# Editing a nanobody against Dirigent protein 15

Target, Dirigent protein 15 from Arabidopsis thaliana: RHESYYGNTKPAKLNEEKVTRVRFYLHDTLSGQNPTAVRIAHANLTGGSASPVGFGSLFVIDDPLTVGPEKHSKEIGNGQGMYVSGCKDLSKFTIVMYADLAFTAGKFNGSSISIFSRNPVAEEVGEREIAIVGGRGKFRMARGFVKVKTNKIDMKTGDAVLRYDATVYHY

Starting nanobody, numbered straight along the chain: QLQLVESGGGLVQAGGSLRLSCTASGSVFSMGWFRQGPGKEREFVASIIWDDGSTYYVDSVKGRFTISRDNAKNTLYLQMNSLKSEDTAVYYCAAIGPNWLPSKLHWGKGTRVTVSS

Here is the predicted structure of the unmutated complex.
């Protein structure tokens, strides 16, 4: 029989904080019979200041993560979640990404890192940064950041490969 | 790299018409027109979602401007009728590529439209 929804509160004792660096490639495929990213919502906006070019749209993803940038490179996990266009000012197009980056191979098999972050416009030279806000398994209570660089984009299909350089602080 | 090349600007009398064009070098999710008048911020004019043809306009141009596309030529158009002096601006073509994860908005160099009274 439960007397309360909470247990005792006491001072935390955490292991020494560690830093782990991982690099992988995220493959966002729009084309073909089996896309890994699909648009599921699209706002129909009217009004003088608002533009429907991107704003109010949402994509769901299940993108493979690989060791190298090649299509057939070894898969080591999946990035699952969504990204949205939340910027009304189209001169500064920006998306917000909500994704779990889960590993299915190697020593981090069964663990994941959690992304909830602005993914700023790639006017920045070469790289942009997104925030790690949590994790699961070996990455429980993680924090940190990912440096993201576009590795390849097919301008006809829109298929993209992005390099993720994650710096993960955890216990 | 997606390239956008505008054409069709020029000098026109009030009440006249112009047609702007913008050719894209690759696939797009959407394209549109923005304009920047003297001493003003860049403002949205009109846009089109490439795959379904849905169109959107700022109120000040509704009934006067028509946005359209030609899929075979990968070209966006803006037909501007009943032009007013307030339509004087540099007109920019803009596009969002088909993939958003690169987080990139593409702009053309602009084409000048001058409406004389």
């Amino acid at each position: 029989r439960h007397e309360s929804y909470y247990g005792n509160t006491k001072p935390a004792k955490l292991n020494e904080e560690k830093v782990t660096r991982v690099r992988f490639y995220l493959h966002d495929t729009l084309s073909g019979q089996n896309p890994t990213a699909v648009r599921i919502a699209h706002a129909n906006l009217t009004g003088g200041s608002a533009s429907p070019v991107g704003f109010g749209s949402l994509f769901v993803i299940d993108d493979p993560l690989t060791v190298g940038p090649e299509k057939h490179s070894k898969e080591i996990g999946n990035g699952q979640g969504m990204y949205v266009s939340g910027c009304k000012d189209l001169s500064k197009f920006t998306i917000v990404m909500y994704a779990d980056l889960a590993f299915t191979a190697g020593k981090f098999n069964g663990s994941s890192i959690s992304i909830f972050s602005r993914n700023p416009v790639a006017e920045e030279v070469g790289e942009r940064e997104i925030a790690i806000v949590g994790g699961r398994g070996k990455f429980r209570m993680a924090r940190g950041f990912v440096k993201v660089k576009t590795n390849k984009i097919d301008m006809k299909t829109g298929d993209a490969v992005l390099r993720y350089d994650a710096t993960v602080y955890h216990y | 790299q997606l390239q956008l090349v505008e054409s069709g600007g020029g000098l026109v009398q009030a009440g006249g018409s112009l047609r702007l064009s913008c050719t894209a070098s690759g696939s797009v999710f959407s394209m549109g027109w923005f304009r920047q008048g003297p001493g003003k911020e860049r403002e949205f004019v009109a846009s089109i979602i490439w795959d379904d043809g849905s169109t959107y306009y700022v109120d000040s141009v509704k009934g006067r401007f028509t946005i359209s596309r030609d899929n075979a030529k990968n070209t966006l158009y803006l037909q501007m009728n009943s032009l007013k002096s307030e339509d004087t601006a540099v007109y920019y073509c803009a596009a969002i590529g088909p993939n958003w994860l690169p987080s990139k908005l593409h702009w053309g160099k602009g084409t000048r439209v001058t409406v004389s009274s």

Every structure and outcome here is a computer prediction, untested in the lab.

## Around the target's M155 and L90 loops

The first mutant changes G to V at position 26 of the binder, where glycine only grazes the target's M155. For predicted binding, is that a gain, a loss or a wash?

Prediction: A loss. The nanobody can no longer be placed with confidence. Glycine may allow a backbone shape that branched valine resists.

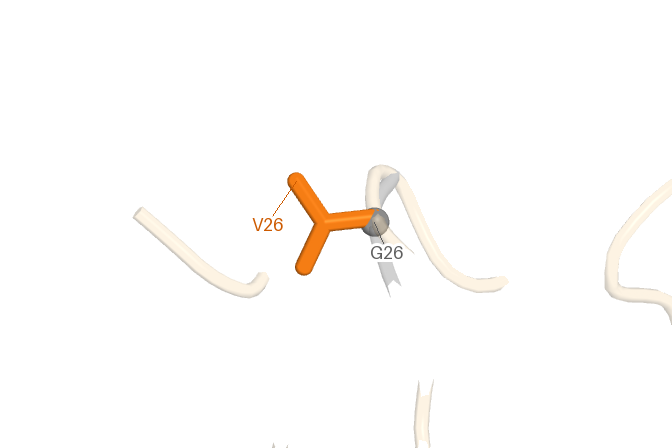
G to V at position 26, with the old binder overlaid on the new pose, old residue gray and new orange; target residues, otherwise blue, are too distant to draw. Each close-up shows one of several predicted models, with close polar atoms joined by dashes; the discussion ignores those that don't recur across predictions.

The binder's L105 rests against the target's L90, S91 and F93. Is L to S at position 105 worth synthesizing if the goal is tighter binding?

Prediction: No, it is expected to bind worse. No reliable pose emerges, plausibly because small, polar serine cannot cover this greasy patch.

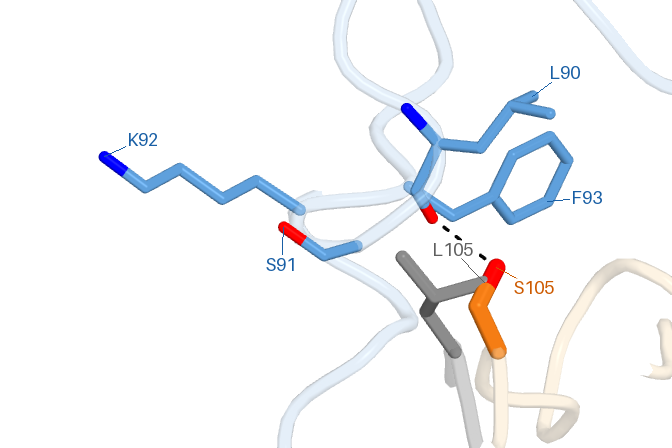
L to S at position 105, beside target residues L90, S91, K92 and F93.

## The target's strands and flanking loops

The binder's W100 lies across the target's S57, F59, Y83, S85, F93 and I95. Is W to L at position 100 better, worse or the same as the best design so far, still the starting sequence?

Prediction: About the same. Leucine keeps only the target's F59 and Y83. Other contacts come and go, and gains such as the binder's F44 and V58 meeting target A50 may offset the missing ring.

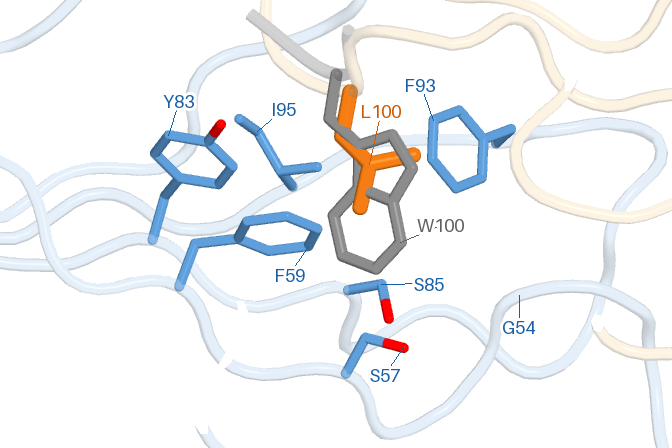
W to L at position 100, among target residues including F59, Y83 and F93.

The binder's S103 hydrogen-bonds to the target backbone at N119, P120 and A122. Does S to Y at position 103 cost any binding?

Prediction: Yes, modelled binding drops. The complex has no dependable pose, and a likely explanation is that tyrosine is too bulky for the space serine occupies.

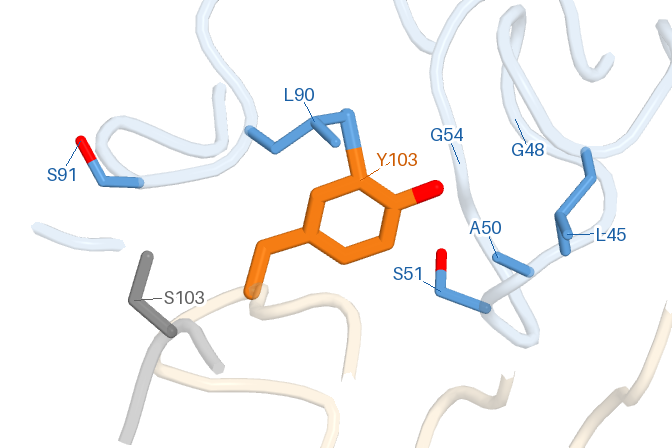
S to Y at position 103, with the old binder overlaid on the new pose and target residues including A50, S51 and L90.

The binder's S27 makes a backbone hydrogen bond with the target's M155, and both touches target K156 and bonds to its backbone. Does S to N at position 27 damage binding?

Prediction: It doesn't; computed binding is stable. Asparagine preserves both hydrogen bonds, suggesting that either small polar residue serves. The starting design stays.

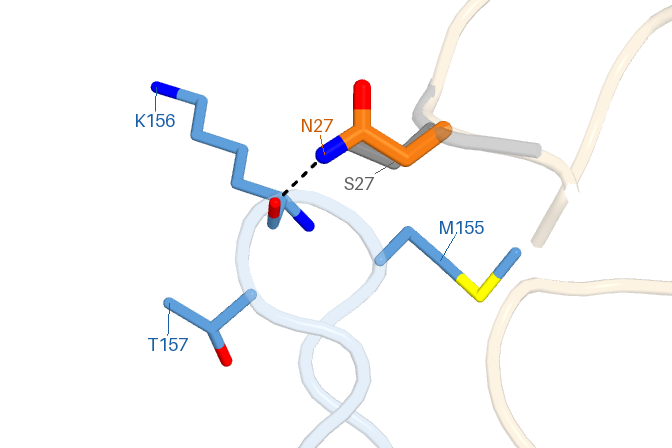
S to N at position 27, beside target residues M155, K156 and T157.

## The target's P52 loop and the surface around F93

The binder's S47 only brushes the target's S51, P52 and V53. A quick check on S to Y at position 47: gain, loss or wash?

Prediction: A gain, and this mutant becomes the best design so far. Tyrosine lies against the target's P52 and V53 and hydrogen-bonds to the backbone of L90. Bridging these loops probably outweighs losses elsewhere, including the salt bridge from binder D51 to target R39.

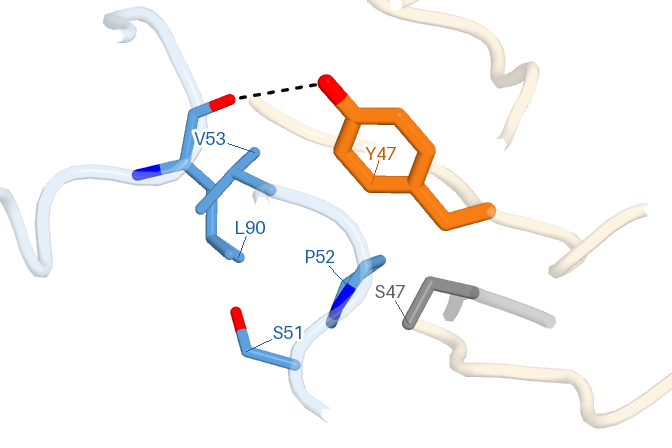
S to Y at position 47, with target residues S51, P52, V53 and L90.

With Y47 in place, the binder's L105 sits against the target's S91 and K92. Is N worth making here for tighter binding, that is, L to N at position 105?

Prediction: No, it is expected to bind far worse, and its placement becomes uncertain. Asparagine is close to leucine in size, so the trouble is probably its polar amide.

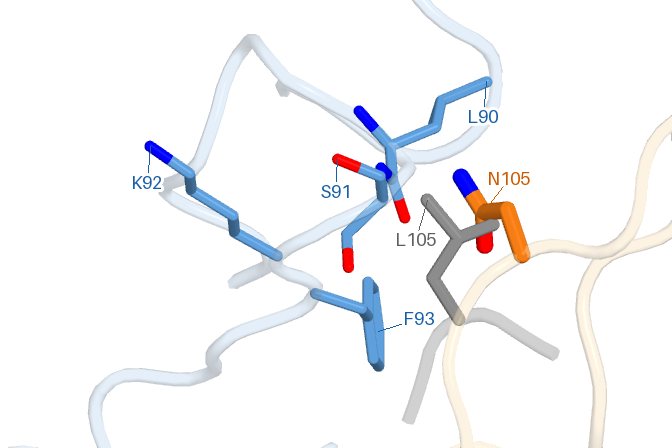
L to N at position 105, near target residues L90 through F93.

The binder's S103 now touches the target's I95 and hydrogen-bonds to the backbones of I95 and N119. Is S to F at position 103 better, worse or the same as the best design so far?

Prediction: Worse. Phenylalanine reaches the target's F93, V121 and A122, but the pose shifts and the binder's S30 loses its hold on target P52. As with tyrosine, there seems to be too little room for a ring.

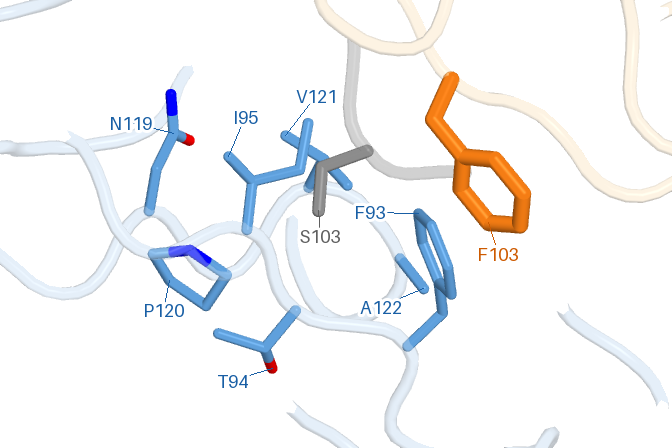
S to F at position 103, with target residues including F93, I95, V121 and A122.

Back at the binder's leucine beside target S91 and K92, does L to Y at position 105 cost anything?

Prediction: Yes, a great deal of modelled binding is lost, and no trustworthy pose remains. Taken with serine and asparagine, this suggests that the site needs both leucine's nonpolar character and its moderate size.

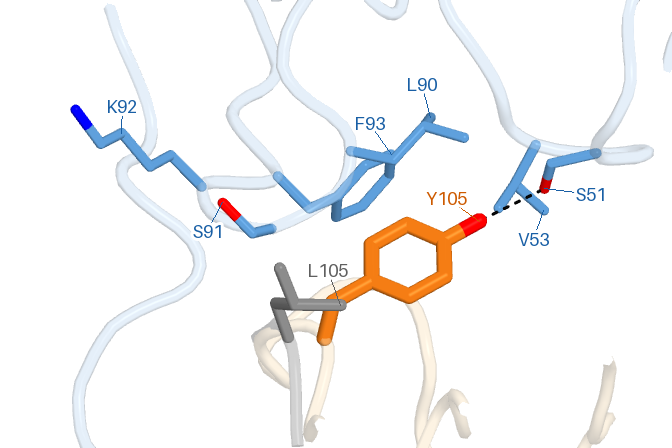
L to Y at position 105, with target residues including V53, L90 and F93.

## The strands from the target's F59 to L162, and their edges

The binder's W100 currently covers the target's G54, S57, F59, S85, F93 and I95. Does W to M at position 100 damage binding?

Prediction: It does; computed binding suffers. Methionine keeps the target's G54, S57, F59 and S85 but misses F93 and I95, and the binder's S30 lets go of target P52. A flexible chain may be a poor substitute for a rigid ring.

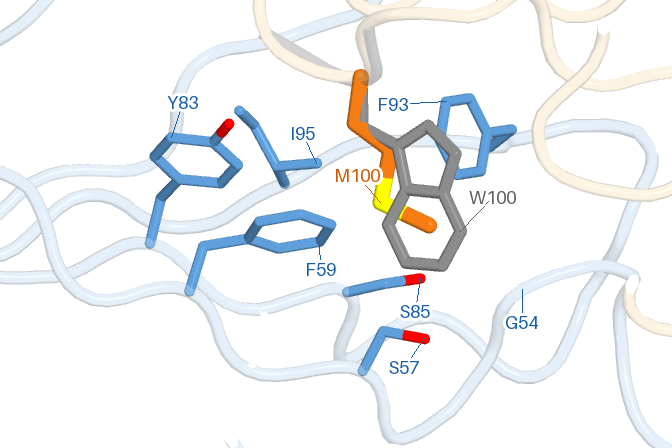
W to M at position 100, among target residues including F59, S85, F93 and I95.

The next mutant replaces that same tryptophan with leucine again, now with the binder's Y47 present. Is W to L at position 100 a gain, a loss or a wash?

Prediction: A wash, so tryptophan stays. The pose shifts and leucine settles on the target's F59 and Y83. It too gives up target F93 and I95, so those losses alone cannot explain methionine's result. Leucine's branched shape may simply fit better.

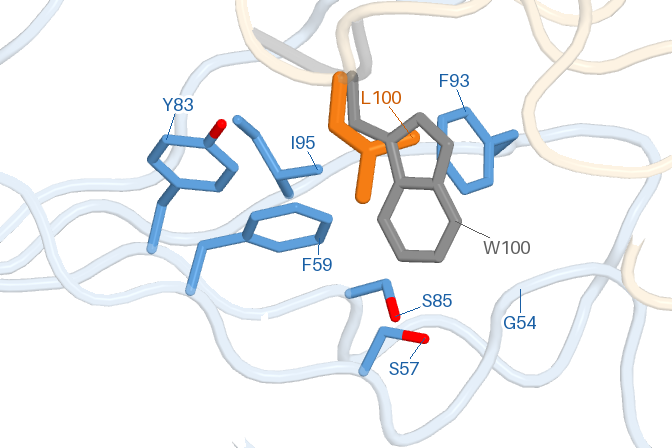
W to L at position 100 in the Y47 design, with target residues including F59, Y83 and I95.

The binder's P102 now makes only glancing contact with the target's A122, R128, T150 and I153. Is P to V at position 102 worth synthesizing for tighter binding?

Prediction: Yes, likely worth it, as modelled binding improves. Valine nestles among the target's T150, I153, A160 and L162, a largely nonpolar patch that probably suits its compact branch. The binder's W100 also regains target Y83. V102 joins Y47 in the best design so far.

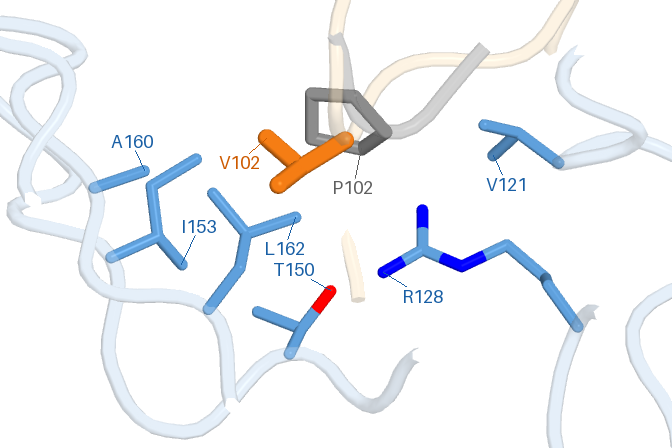
P to V at position 102, with target residues including T150, I153, A160 and L162.

In this design, the binder's Y47 leans on the target's P52. Is Y to I at position 47 better, worse or the same?

Prediction: Worse. Isoleucine still touches target P52, but the binder's S30 stops packing there and its W100 slips off target Y83. The local contact doesn't explain the drop; perhaps the longer, flat tyrosine steadies the wider interface.

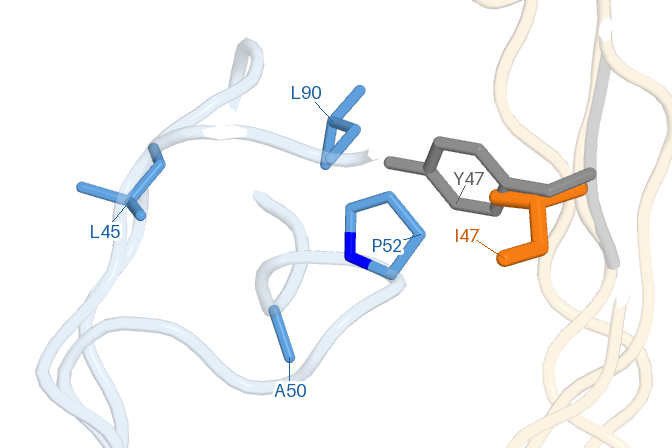
Y to I at position 47, with target residues L45, A50, P52 and L90.

The binder's V102 contacts the target's T150, I153, A160 and L162. Does V to H at position 102 cost any binding?

Prediction: Yes, computed binding falls. Histidine stays against the target's T150 and I153 and adds a hydrogen bond to T150, but loses A160 and L162. The new bond apparently cannot repay the lost nonpolar packing.

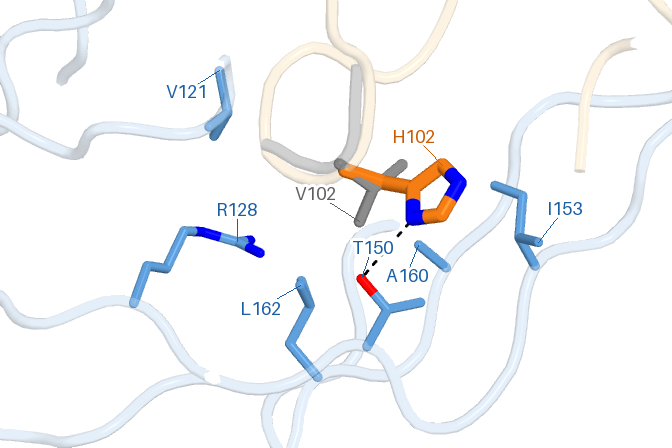
V to H at position 102, with target residues including T150, I153 and L162.

## Along the binder's long CDR3 loop

The binder's P98 skims the target's L30, T157 and G158. Does P to S at position 98 harm binding?

Prediction: It doesn't; modelled binding improves slightly, and S98 is carried forward with Y47 and V102. Serine hardly meets the target's L30 and G158, so direct contact offers no explanation. Removing proline may relax the loop, and the salt bridge from binder D51 to target R39 returns.

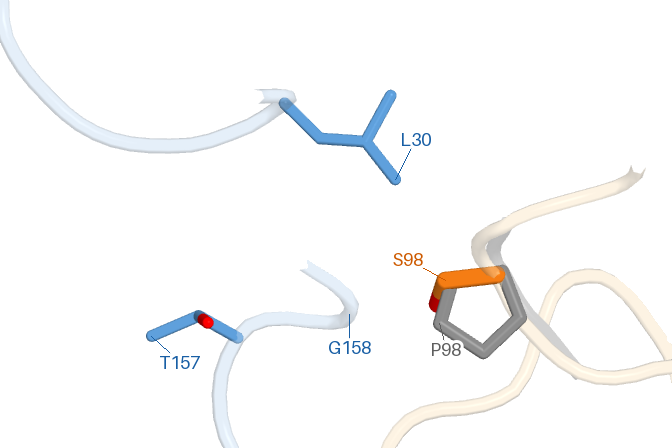
P to S at position 98, near target residues L30, T157 and G158.

By now the binder's S103 is only in light contact with the target's F93 and V121. Is S to G at position 103 a gain, a loss or a wash?

Prediction: A wash, and serine stays. Glycine brushes the same residues. Given how the aromatic edits fare, being small seems to matter more here than having a hydroxyl.

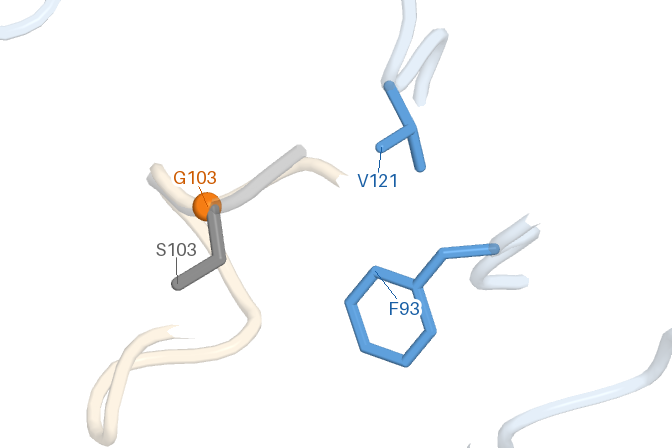
S to G at position 103, beside target residues F93 and V121.

The binder's K104 rests on the target's A122. Is K to Y at position 104 worth synthesizing for a tighter binder?

Prediction: Probably not; computed binding looks unchanged, so lysine stays. Tyrosine spreads over the target's V121, A122 and E123 and hydrogen-bonds to the E123 backbone. Extra contacts evidently need not make a better design.

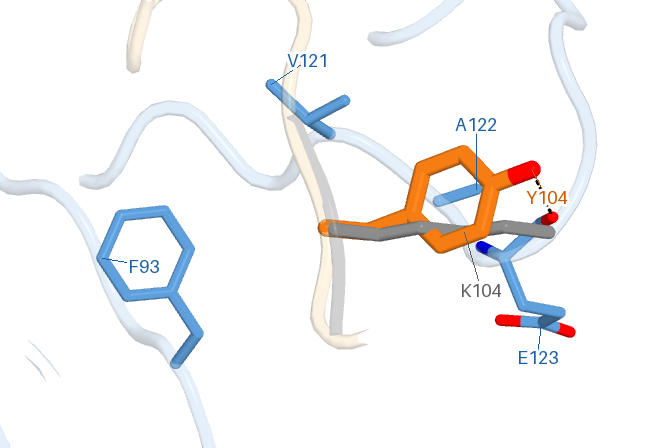
K to Y at position 104, with target residues F93, V121, A122 and E123.

The binder's V102 still sits among the target's T150, I153, A160 and L162. Is V to K at position 102 better, worse or the same as the best design so far?

Prediction: Far worse. Lysine keeps only the target's T150 and I153, and the binder's N99 loses its hydrogen bond to the backbone of target D28. Placing a positive charge on a nonpolar patch near the target's R128 is probably costly.

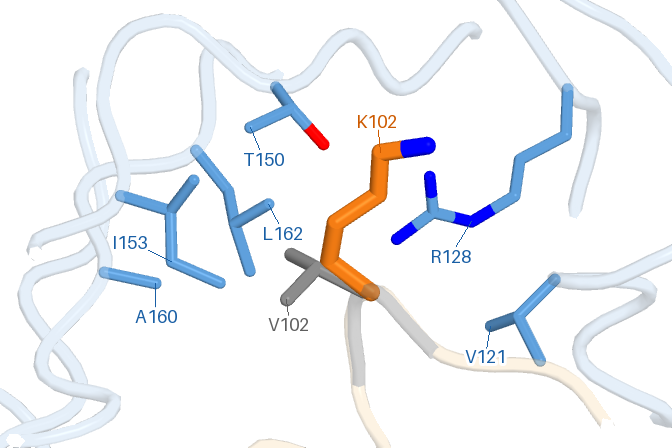
V to K at position 102, with target residues including R128, T150, I153 and L162.

## The whole interface

The best design overall combines S to Y at position 47, P to S at position 98 and P to V at position 102. It is predicted to be far better than the start, with moderate confidence in the modelled interface.

Final nanobody: QLQLVESGGGLVQAGGSLRLSCTASGSVFSMGWFRQGPGKEREFVAYIIWDDGSTYYVDSVKGRFTISRDNAKNTLYLQMNSLKSEDTAVYYCAAIGSNWLVSKLHWGKGTRVTVSS

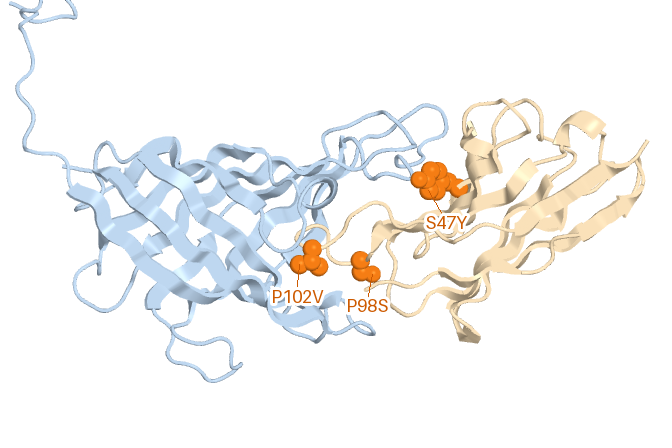
The final complex, with the target pale blue, the binder pale orange and the side chains that differ from the start as orange spheres.

The predictions favor a binder that lays nonpolar side chains on the target's strands while holding the nearby loops. Position 102 does best with compact valine against target I153, A160 and L162. Position 100 takes tryptophan or leucine over target F59 and Y83. Position 47 prefers tyrosine, which spans the target's P52 and L90 loops, and position 105 prefers leucine beside target S91 and K92. The binder's N99 and L101 also make close contacts around target D28, though no edit tests them.

Around this core, the predictions favor small residues: glycine at 26, serine or glycine at 103 and, slightly, serine at 98. Positions 27 and 104 tolerate the edits tried. The changes to avoid are valine at 26, isoleucine at 47, methionine at 100, aromatic rings at 103, histidine or especially lysine at 102, and polar or bulky replacements for the leucine at 105.